# Antibody variants against the bacterial arsenical resistance operon repressor

Target, the arsenical resistance operon repressor: MEQFAQIFKSLSDPIRLRIVMLLQNEGELCVCDLMAVLGLPQSTVSRHLAYLKRNGWVSDRRQGIWMKYRVSSDCSPLCTDLMKSLLRHAAESHEAERDRSSLESFLKAKSRPCQ

Starting antibody Fv, numbered sequentially along each chain: VH: EVQLVESGGGLVQPGGSLRLSCAASGFTFSDYYMNWVRQAPGKGLEWVGEINKPSHNYTTHYAESVKGRFTISRDDSKNSLYLQMNSLKTEDTAVYYCARLNGKYEGGYYYNLYFDPWGQGTTVTVSS VL: DIVMTQTPLSLSVTPGQPASISCKSSQSLLYFDGRNYVNWVLQKPGQSPQRLIYEASNRFSGVPDRFSGSGSGTDFTLKISRVEAEDVGVYYCMQVYTDTTFGQGTKLEIK

Computed backbone of the complex, before any changes:
């Protein structure tokens, strides 16, 4: 029961909800992309990513000087089902639409990876 | 003394398979990203791929020229890095080096990135 | 992918004379931290590559001070103030900004 509780606790934070939705929507992002869209400092974004990684929601890889994050392909069946429910119920919210639009605009304006 | 020693090279026919090993000594192997770099006869250096350390779930990534055919793995209990090469082509003929990536992570990014040490290399020849 | 272009590809130098090798990247390697993510390596005849310079201009311990690196952004230079016989080999620039790519190499020979 403790491991199930940790999976649910991972989604009990608005910042972590926004992070997993952004990663699912775009596929792979680095810390700077999330900072720009969320309007949060590097230390805050990195702390939430570490929490999500520890609990199996995201995986990371190094590309050059940056760490890239994505929704883990090894996400448990419960994690996968919760993600589907989250997307179905939260995708139409004003905040989710704003985040999607902000990310799209940021990536289009970006001249180089992760500045 | 920090050392990397490759082995397992040899002659193989196109379409064949070969597994290279890299034995590490003199440092804490699990603290480092490990890389393979190759050099075709008379040619320059070409990066092949990288495997992450245990804290990043041993994730891998590869040069496009080998993706889907080559697999990097490591056994930290044996201080060993491996390169499994499948569906070999004549273009894969090269000396294969393993290399330890050095770097520091701070402020959301890596700096002081460089390869040291390099192994002595092991020769793979893909010929019919 | 970032392309690294070296010139010249071959260089023949009289002992005691200077040598200069150019490396150009297809995009800037300068990050906001003021660092240029380009390294230089030397491969002596019959040997594996060895580290020479990191982050454009920083010599590793044990590298003679006749080696110097310079440049920023997309244009980088390796200079040897007075070439010695032990300096023969192939010099590569490499970028570590996005993955890793190498220049074609510059072969240095003594004439």
């Amino acid at each position: 029961m403790e491991q199930f509780a940790q999976i649910f606790k991972s989604l009990s934070d608005p910042i972590r909800l926004r992070i997993v939705m952004l990663l699912q929507n775009e596929g792979e992002l680095c810390v700077c992309d999330l900072m720009a869209v969320l309007g949060l400092p590097q230390s805050t974004v990195s702390r939430h990513l570490a929490y999500l990684k520890r609990n199996g929601w995201v995986s990371d890889r190094r590309q050059g000087i940056w760490m890239k994050y994505r929704v883990s392909s090894d996400c448990s069946p419960l994690c996968t089902d919760l993600m589907k429910s989250l997307l179905r119920h939260a995708a139409e919210s004003h905040e989710a639409e704003r985040d999607r639009s902000s990310l799209e605009s940021f990536l289009k304006a970006k001249s180089r990876p992760c500045q | 003394e920090v050392q990397l020693v490759e082995s397992g090279g040899g002659l193989v026919q196109p379409g064949g398979s070969l597994r290279l090993s890299c034995a590490a000594s003199g440092f804490t192997f699990s603290d480092y990203y490990m890389n393979w770099v190759r050099q075709a006869p008379g040619k320059g250096l070409e990066w092949v791929g990288e495997i992450n350390k245990p804290s990043h779930n041993y994730t891998t990534h590869y040069a496009e020229s080998v993706k889907g055919r080559f697999t990097i793995s490591r056994d930290d209990s044996k201080n060993s890095l491996y390169l499994q090469m499948n569906s070999l082509k004549t273009e894969d003929t090269a000396v294969y080096y393993c290399a330890r990536l050095n770097g520091k992570y701070e402020g959301g990014y890596y700096y002081n990135l460089y390869f040291d040490p390099w192994g002595q290399g092991t020769t793979v020849t893909v010929s019919s | 992918d970032i392309v690294m272009t070296q010139t010249p590809l071959s260089l023949s130098v009289t002992p005691g004379q200077p040598a200069s090798i150019s490396c150009k990247s297809s995009q800037s390697l300068l990050y906001f931290d003021g660092r240029n993510y380009v390294n230089w390596v030397l491969q002596k005849p019959g040997q594996s590559p060895q580290r020479l310079i990191y982050e454009a201009s920083n010599r590793f311990s044990g590298v003679p001070d006749r080696f110097s690196g310079s440049g920023s952004g997309t244009d980088f230079t390796l200079k040897i103030s007075r070439v010695e016989a032990e300096d023969v080999g192939v010099y590569y620039c490499m970028q570590v900004y996005t993955d890793t790519t190498f220049g074609q190499g510059t072969k240095l020979e003594i004439k």

All structures and outcomes here were computed, and none was measured.

## Variant 1: heavy-chain L101F

Under heavy-chain L101F, predicted affinity for the target went down. Both leucine and phenylalanine at this CDR-H3 position rested against target R62. The ring added bulk without gaining a partner, though the contacts did not explain the loss. The starting design remained the reference.

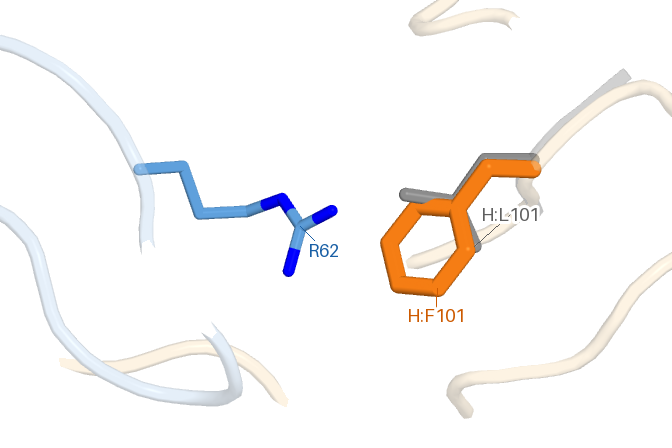
Heavy-chain L101F beside target R62, with the old side chain gray, the new one orange and the target blue. The close-ups each come from a single predicted structure, whose polar contacts are dashed; some don't hold up in repeat predictions, and the text doesn't count them.

## Variant 2: light-chain F32R + V96F

I read light-chain F32R + V96F as a predicted gain for binding. In CDR-L1, arginine kept phenylalanine's contact with target Q115. In CDR-L3, valine had only grazed target G64 and I65, whereas F96 formed a backbone hydrogen bond with I65.

Heavy-chain G108 also paired with the backbone of target M67, and heavy-chain Y109 met target I65 and W66 as its neighbor Y110 stopped packing against I65. The loops may have seated better, but neither mutation was tested alone. This became the reference.

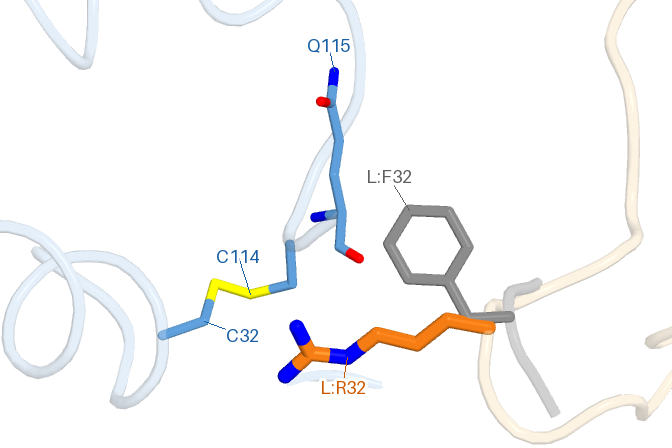
Light-chain F32R with target C32, C114 and Q115.

## Variant 3: light-chain Y37M + D99Y

Light-chain Y37M + D99Y, placed in the reference, shifted predicted binding unfavorably. Methionine in CDR-L1 still touched target I65. In CDR-L3, where aspartate had skimmed target G64, tyrosine hydrogen-bonded to R61 and lay against Q63. However, heavy-chain G108 lost its bond to target M67, and heavy-chain Y109 and L113 lost packing against target W66 and I65, respectively. Those losses may have outweighed the gains, and the pair was dropped.

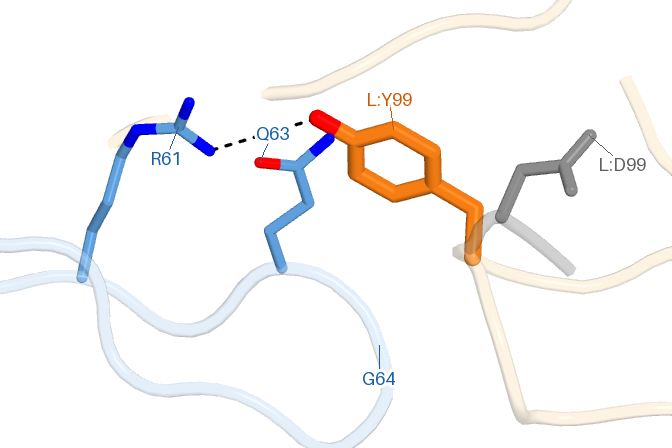
Light-chain D99Y with target R61, Q63 and G64.

## Variant 4: heavy-chain H56N

With heavy-chain H56N, modelled affinity rose. The CDR-H2 histidine had hydrogen-bonded to target K53 and D60 and leaned on D60 and M67. Asparagine kept the D60 bond and settled against R61. Heavy-chain N52 and T59 also reached target R61, and N52 bonded to the backbone of target R62. The smaller polar side chain probably let the loop fit this strand more closely. This became the reference.

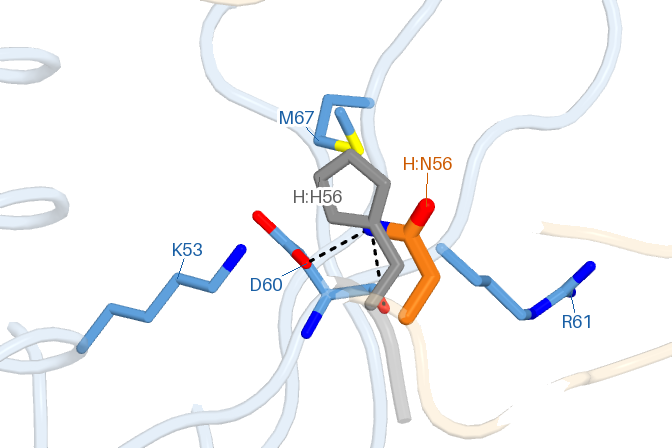
Heavy-chain H56N with target K53, D60, R61 and M67.

## Variant 5: heavy-chain L101F + light-chain L30K

As I saw it, heavy-chain L101F + light-chain L30K was a non-event for predicted binding. Phenylalanine again lay against target R62, while lysine in CDR-L1 gave up leucine's backbone hydrogen bond to target R112. The contacts did not reveal why L101F carried no net cost this time, and both the background and the accompanying mutation differed. Neither mutation was kept.

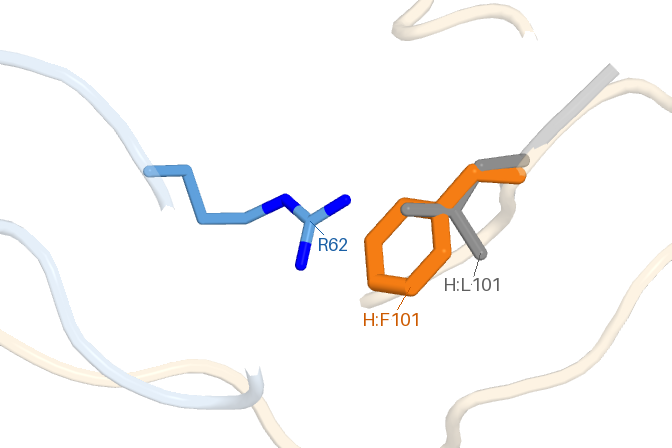
Heavy-chain L101F beside target R62.

## Variant 6: heavy-chain N56H + T59F

Adding heavy-chain N56H + T59F to the reference weakened computed binding. Histidine recovered its contacts with target K53, D60 and M67, and phenylalanine, also in CDR-H2, touched target R61 as threonine had. Undoing the favorable H56N was the likely cost, although the effect of T59F could not be separated. The reference stood.

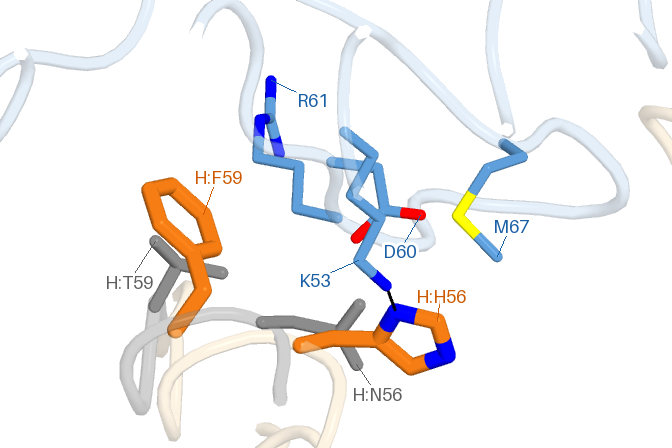
Heavy-chain N56H + T59F with target K53, D60, R61 and M67.

## Variant 7: heavy-chain Y33D + light-chain F96V

Under heavy-chain Y33D + light-chain F96V, predicted affinity went up. The CDR-H1 tyrosine had simply rested on target R62, whereas aspartate formed a salt bridge with it. Restoring light-chain valine gave up that position's backbone bond to target I65. Heavy-chain N57 and framework H61 gained hydrogen bonds to the target's D60 backbone and R61, respectively. Charge pairing was a plausible cause, but Y33D was not isolated. Both mutations entered the reference.

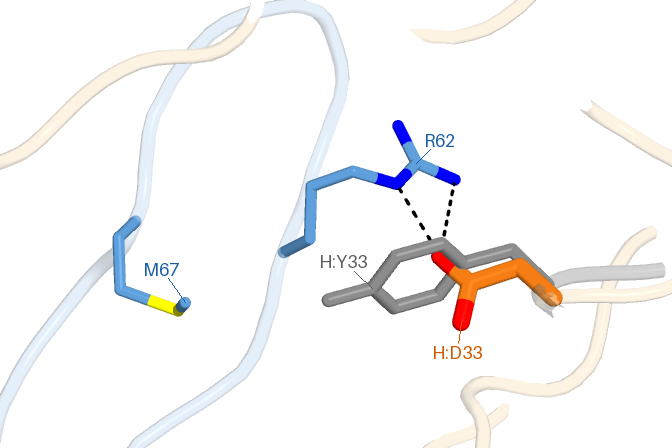
Heavy-chain Y33D with target R62 and M67.

## Variant 8: heavy-chain Y110F + light-chain T98V

To my eye, heavy-chain Y110F + light-chain T98V made no real difference to predicted binding. The CDR-H3 phenylalanine preserved tyrosine's packing against target R62 and M67 and its backbone bond to I65, adding packing with I65 and W66. Valine in CDR-L3 met target W66 more fully than threonine had. Both hydroxyls appeared dispensable, but the pair was not kept.

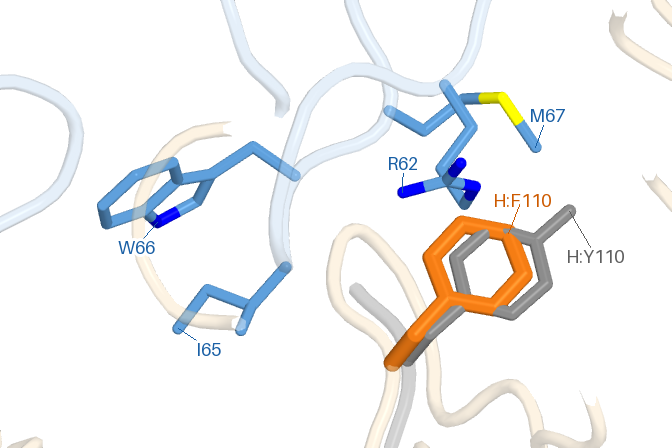
Heavy-chain Y110F with target R62, I65, W66 and M67.

## Variant 9: light-chain Y97H

Light-chain Y97H, introduced into the reference, left modelled binding about where it was. Histidine lost the CDR-L3 tyrosine's packing against target I65 and W66 but retained the backbone bond to I65. This suggested that the main chain mattered more here than the large ring. Tyrosine stayed.

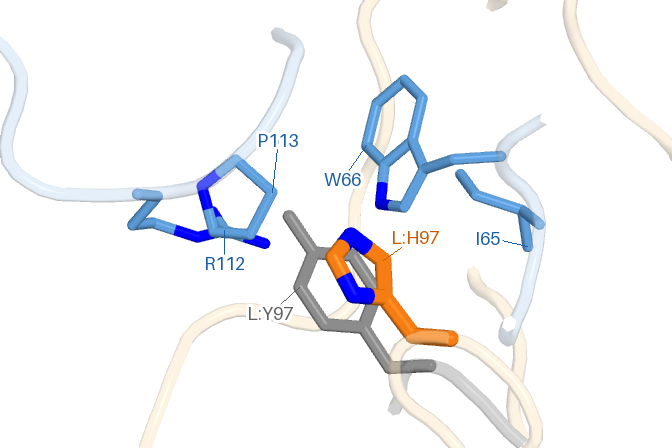
Light-chain Y97H with target I65, W66, R112 and P113.

## Variant 10: heavy-chain G107L + L113Y

With heavy-chain G107L + L113Y, predicted affinity fell sharply. Both CDR-H3 positions gained contacts. L107 kept glycine's backbone bond to target Q42, added one to S46 and lay across Q42, S43 and S46. Y113 extended beyond leucine's contact with target I65 to hydrogen-bond with R62 and the G64 backbone.

Meanwhile, target I65 lost its backbone bond with light-chain Y97 and its packing with light-chain Y31. The added bulk may have displaced the light chain from this target loop. Neither mutation was retained.

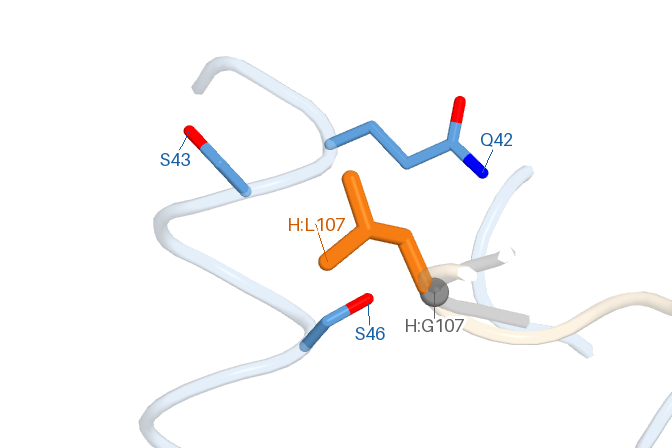
Heavy-chain G107L with target Q42, S43 and S46.

## Variant 11: heavy-chain G107N + light-chain R32L

I judged heavy-chain G107N + light-chain R32L neutral for predicted binding. Asparagine kept the backbone bond to target Q42 and added packing against Q42, S43 and S46. Leucine still touched target Q115 but lost arginine's bond to its backbone. Heavy-chain position 107 could evidently accept a side chain, which cast suspicion on L113Y in the previous variant without settling the matter. The reference was unchanged.

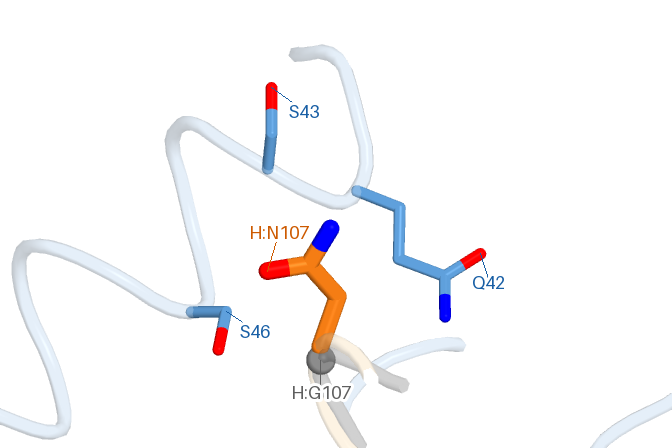
Heavy-chain G107N with target Q42, S43 and S46.

## Variant 12: light-chain S28T

Placed in the reference, light-chain S28T left computed binding essentially unchanged. Serine and threonine both bonded to target R112 through the CDR-L1 backbone, so the extra methyl group presumably had little to influence. Serine was retained.

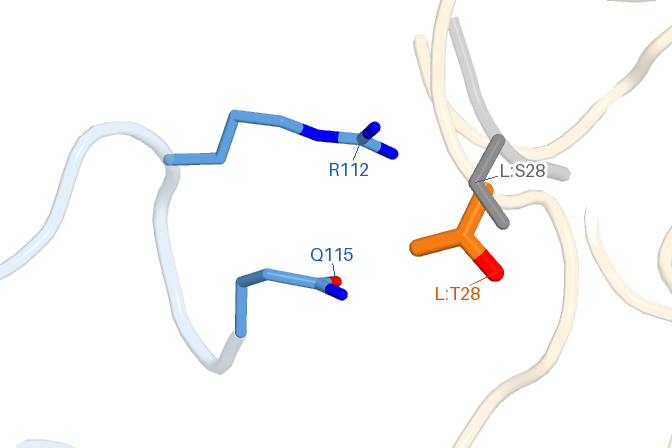
Light-chain S28T with target R112 and Q115.

## Variant 13: light-chain S28P + T98K

Under light-chain S28P + T98K, predicted affinity held steady. Proline, which has no backbone NH, lost the bond to target R112. Lysine only brushed target G64, where threonine had brushed G64 and W66. Heavy-chain E106 and G107 also lost their backbone bonds to target Q42, suggesting that these contacts contributed little. The pair was not carried forward.

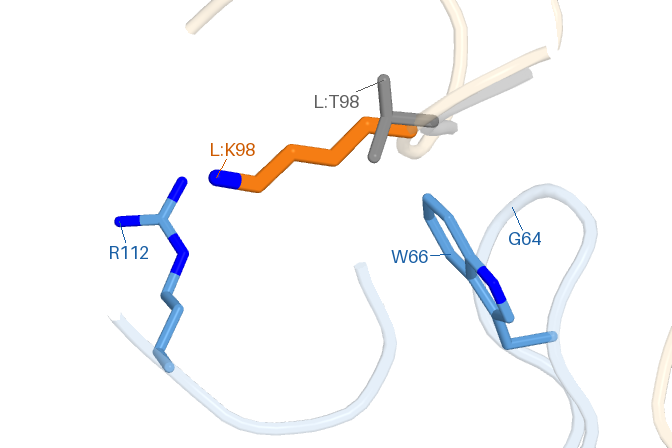
Light-chain T98K with target G64, W66 and R112.

## Variant 14: heavy-chain N57L + Y110D

In my reading, heavy-chain N57L + Y110D was a large loss for predicted binding. Leucine in CDR-H2 could not reproduce asparagine's hydrogen bond to the target D60 backbone and scarcely reached S59. Aspartate kept the backbone bond to target I65 but lost tyrosine's packing against R62 and M67. Removing either the polar link or the aromatic surface could have been costly. Both mutations were discarded.

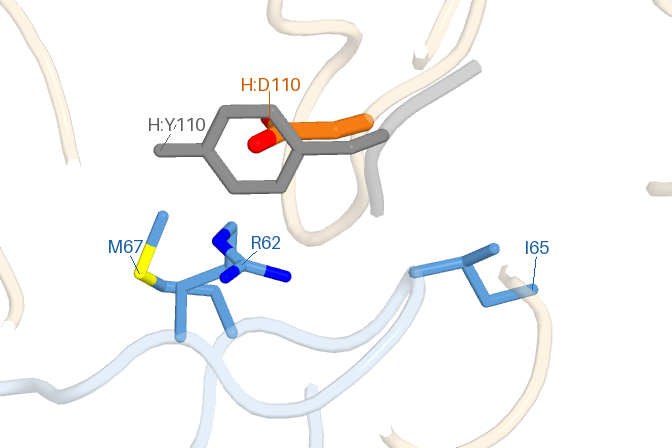
Heavy-chain Y110D with target R62, I65 and M67.

## Variant 15: heavy-chain D33H + N56H

Heavy-chain D33H + N56H, added to the reference, greatly weakened modelled binding. H33 touched target R62 without aspartate's salt bridge. H56 lay against target D60, R61 and M67 without asparagine's hydrogen bond to D60. CDR-H3 also lost bonds to target Q42 and Y69. Histidine had already been less favorable at position 56, and the larger drop here was consistent with a further cost from losing the charge pair. The reference stood.

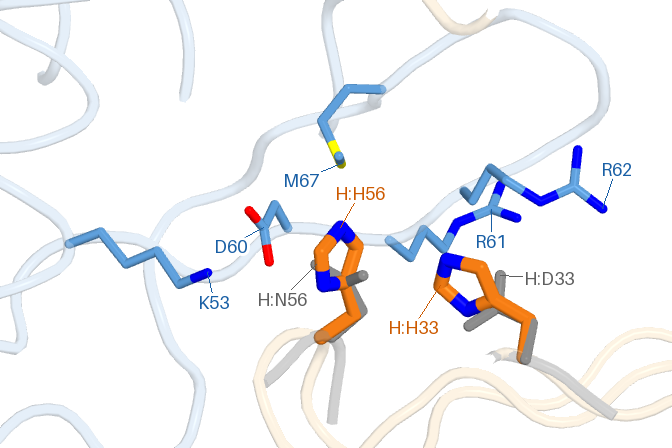
Heavy-chain D33H + N56H with target K53, D60, R61, R62 and M67.

## Variant 16: heavy-chain N52A + Y105M

With heavy-chain N52A + Y105M, predicted affinity dropped steeply. Alanine in CDR-H2 lost asparagine's bond to the target R62 backbone. Methionine in CDR-H3 kept tyrosine's contact with target M67 but not its hydrogen bond to Y69. Heavy-chain N56 also let go of target M67, and heavy-chain N57 of target D60, hinting at a wider loosening of CDR-H2. The loss could not be assigned to one mutation, and neither was kept.

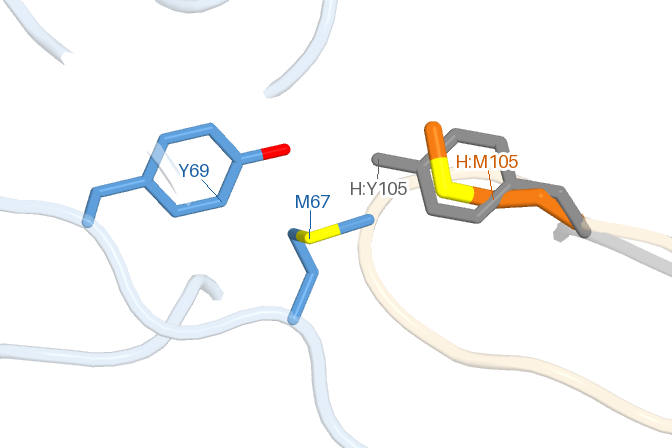
Heavy-chain Y105M with target M67 and Y69.

## Heavy-chain Y33D + H56N + light-chain F32R

Variant 7 was the best design overall, with predicted binding far better than that of the start. It carried heavy-chain Y33D + H56N and light-chain F32R, light-chain position 96 having returned to valine.

Final design: VH: EVQLVESGGGLVQPGGSLRLSCAASGFTFSDYDMNWVRQAPGKGLEWVGEINKPSNNYTTHYAESVKGRFTISRDDSKNSLYLQMNSLKTEDTAVYYCARLNGKYEGGYYYNLYFDPWGQGTTVTVSS VL: DIVMTQTPLSLSVTPGQPASISCKSSQSLLYRDGRNYVNWVLQKPGQSPQRLIYEASNRFSGVPDRFSGSGSGTDFTLKISRVEAEDVGVYYCMQVYTDTTFGQGTKLEIK

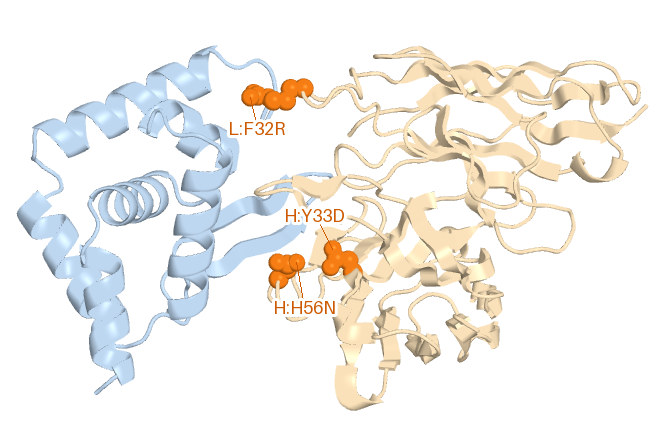
The whole final complex, with the target pale blue, the binder pale orange and side chains that differ from the start as orange spheres.

## What the predictions favored

The predictions favored a binder that engaged target D60 through M67. At target R62, the best design combined salt bridges from heavy-chain D33 and E50 with an aromatic ring at heavy-chain position 110, where tyrosine or phenylalanine appeared to serve. Along target D60 to R62, the preferred side chains were compact hydrogen-bonding ones, the asparagines at heavy-chain positions 52, 56 and 57. Target I65 was held by backbone bonds from heavy-chain Y110 and light-chain Y97, and surrounded by the hydrophobic surfaces of heavy-chain L113 and light-chain Y31 and Y37. Heavy-chain Y105 and G108 extended the interface to target M67 and Y69.

Light-chain positions 28, 97 and 98 tolerated the replacements tried, and light-chain R32 did not appear essential. The predictions argued against histidine at heavy-chain position 56 and, on the evidence of paired mutations, against removing the acid at heavy-chain 33, the ring at 110 or the hydrogen-bonding groups at 52, 57 and 105. They also disfavored added bulk that won local contacts while disturbing the backbone pairing with target I65 or M67.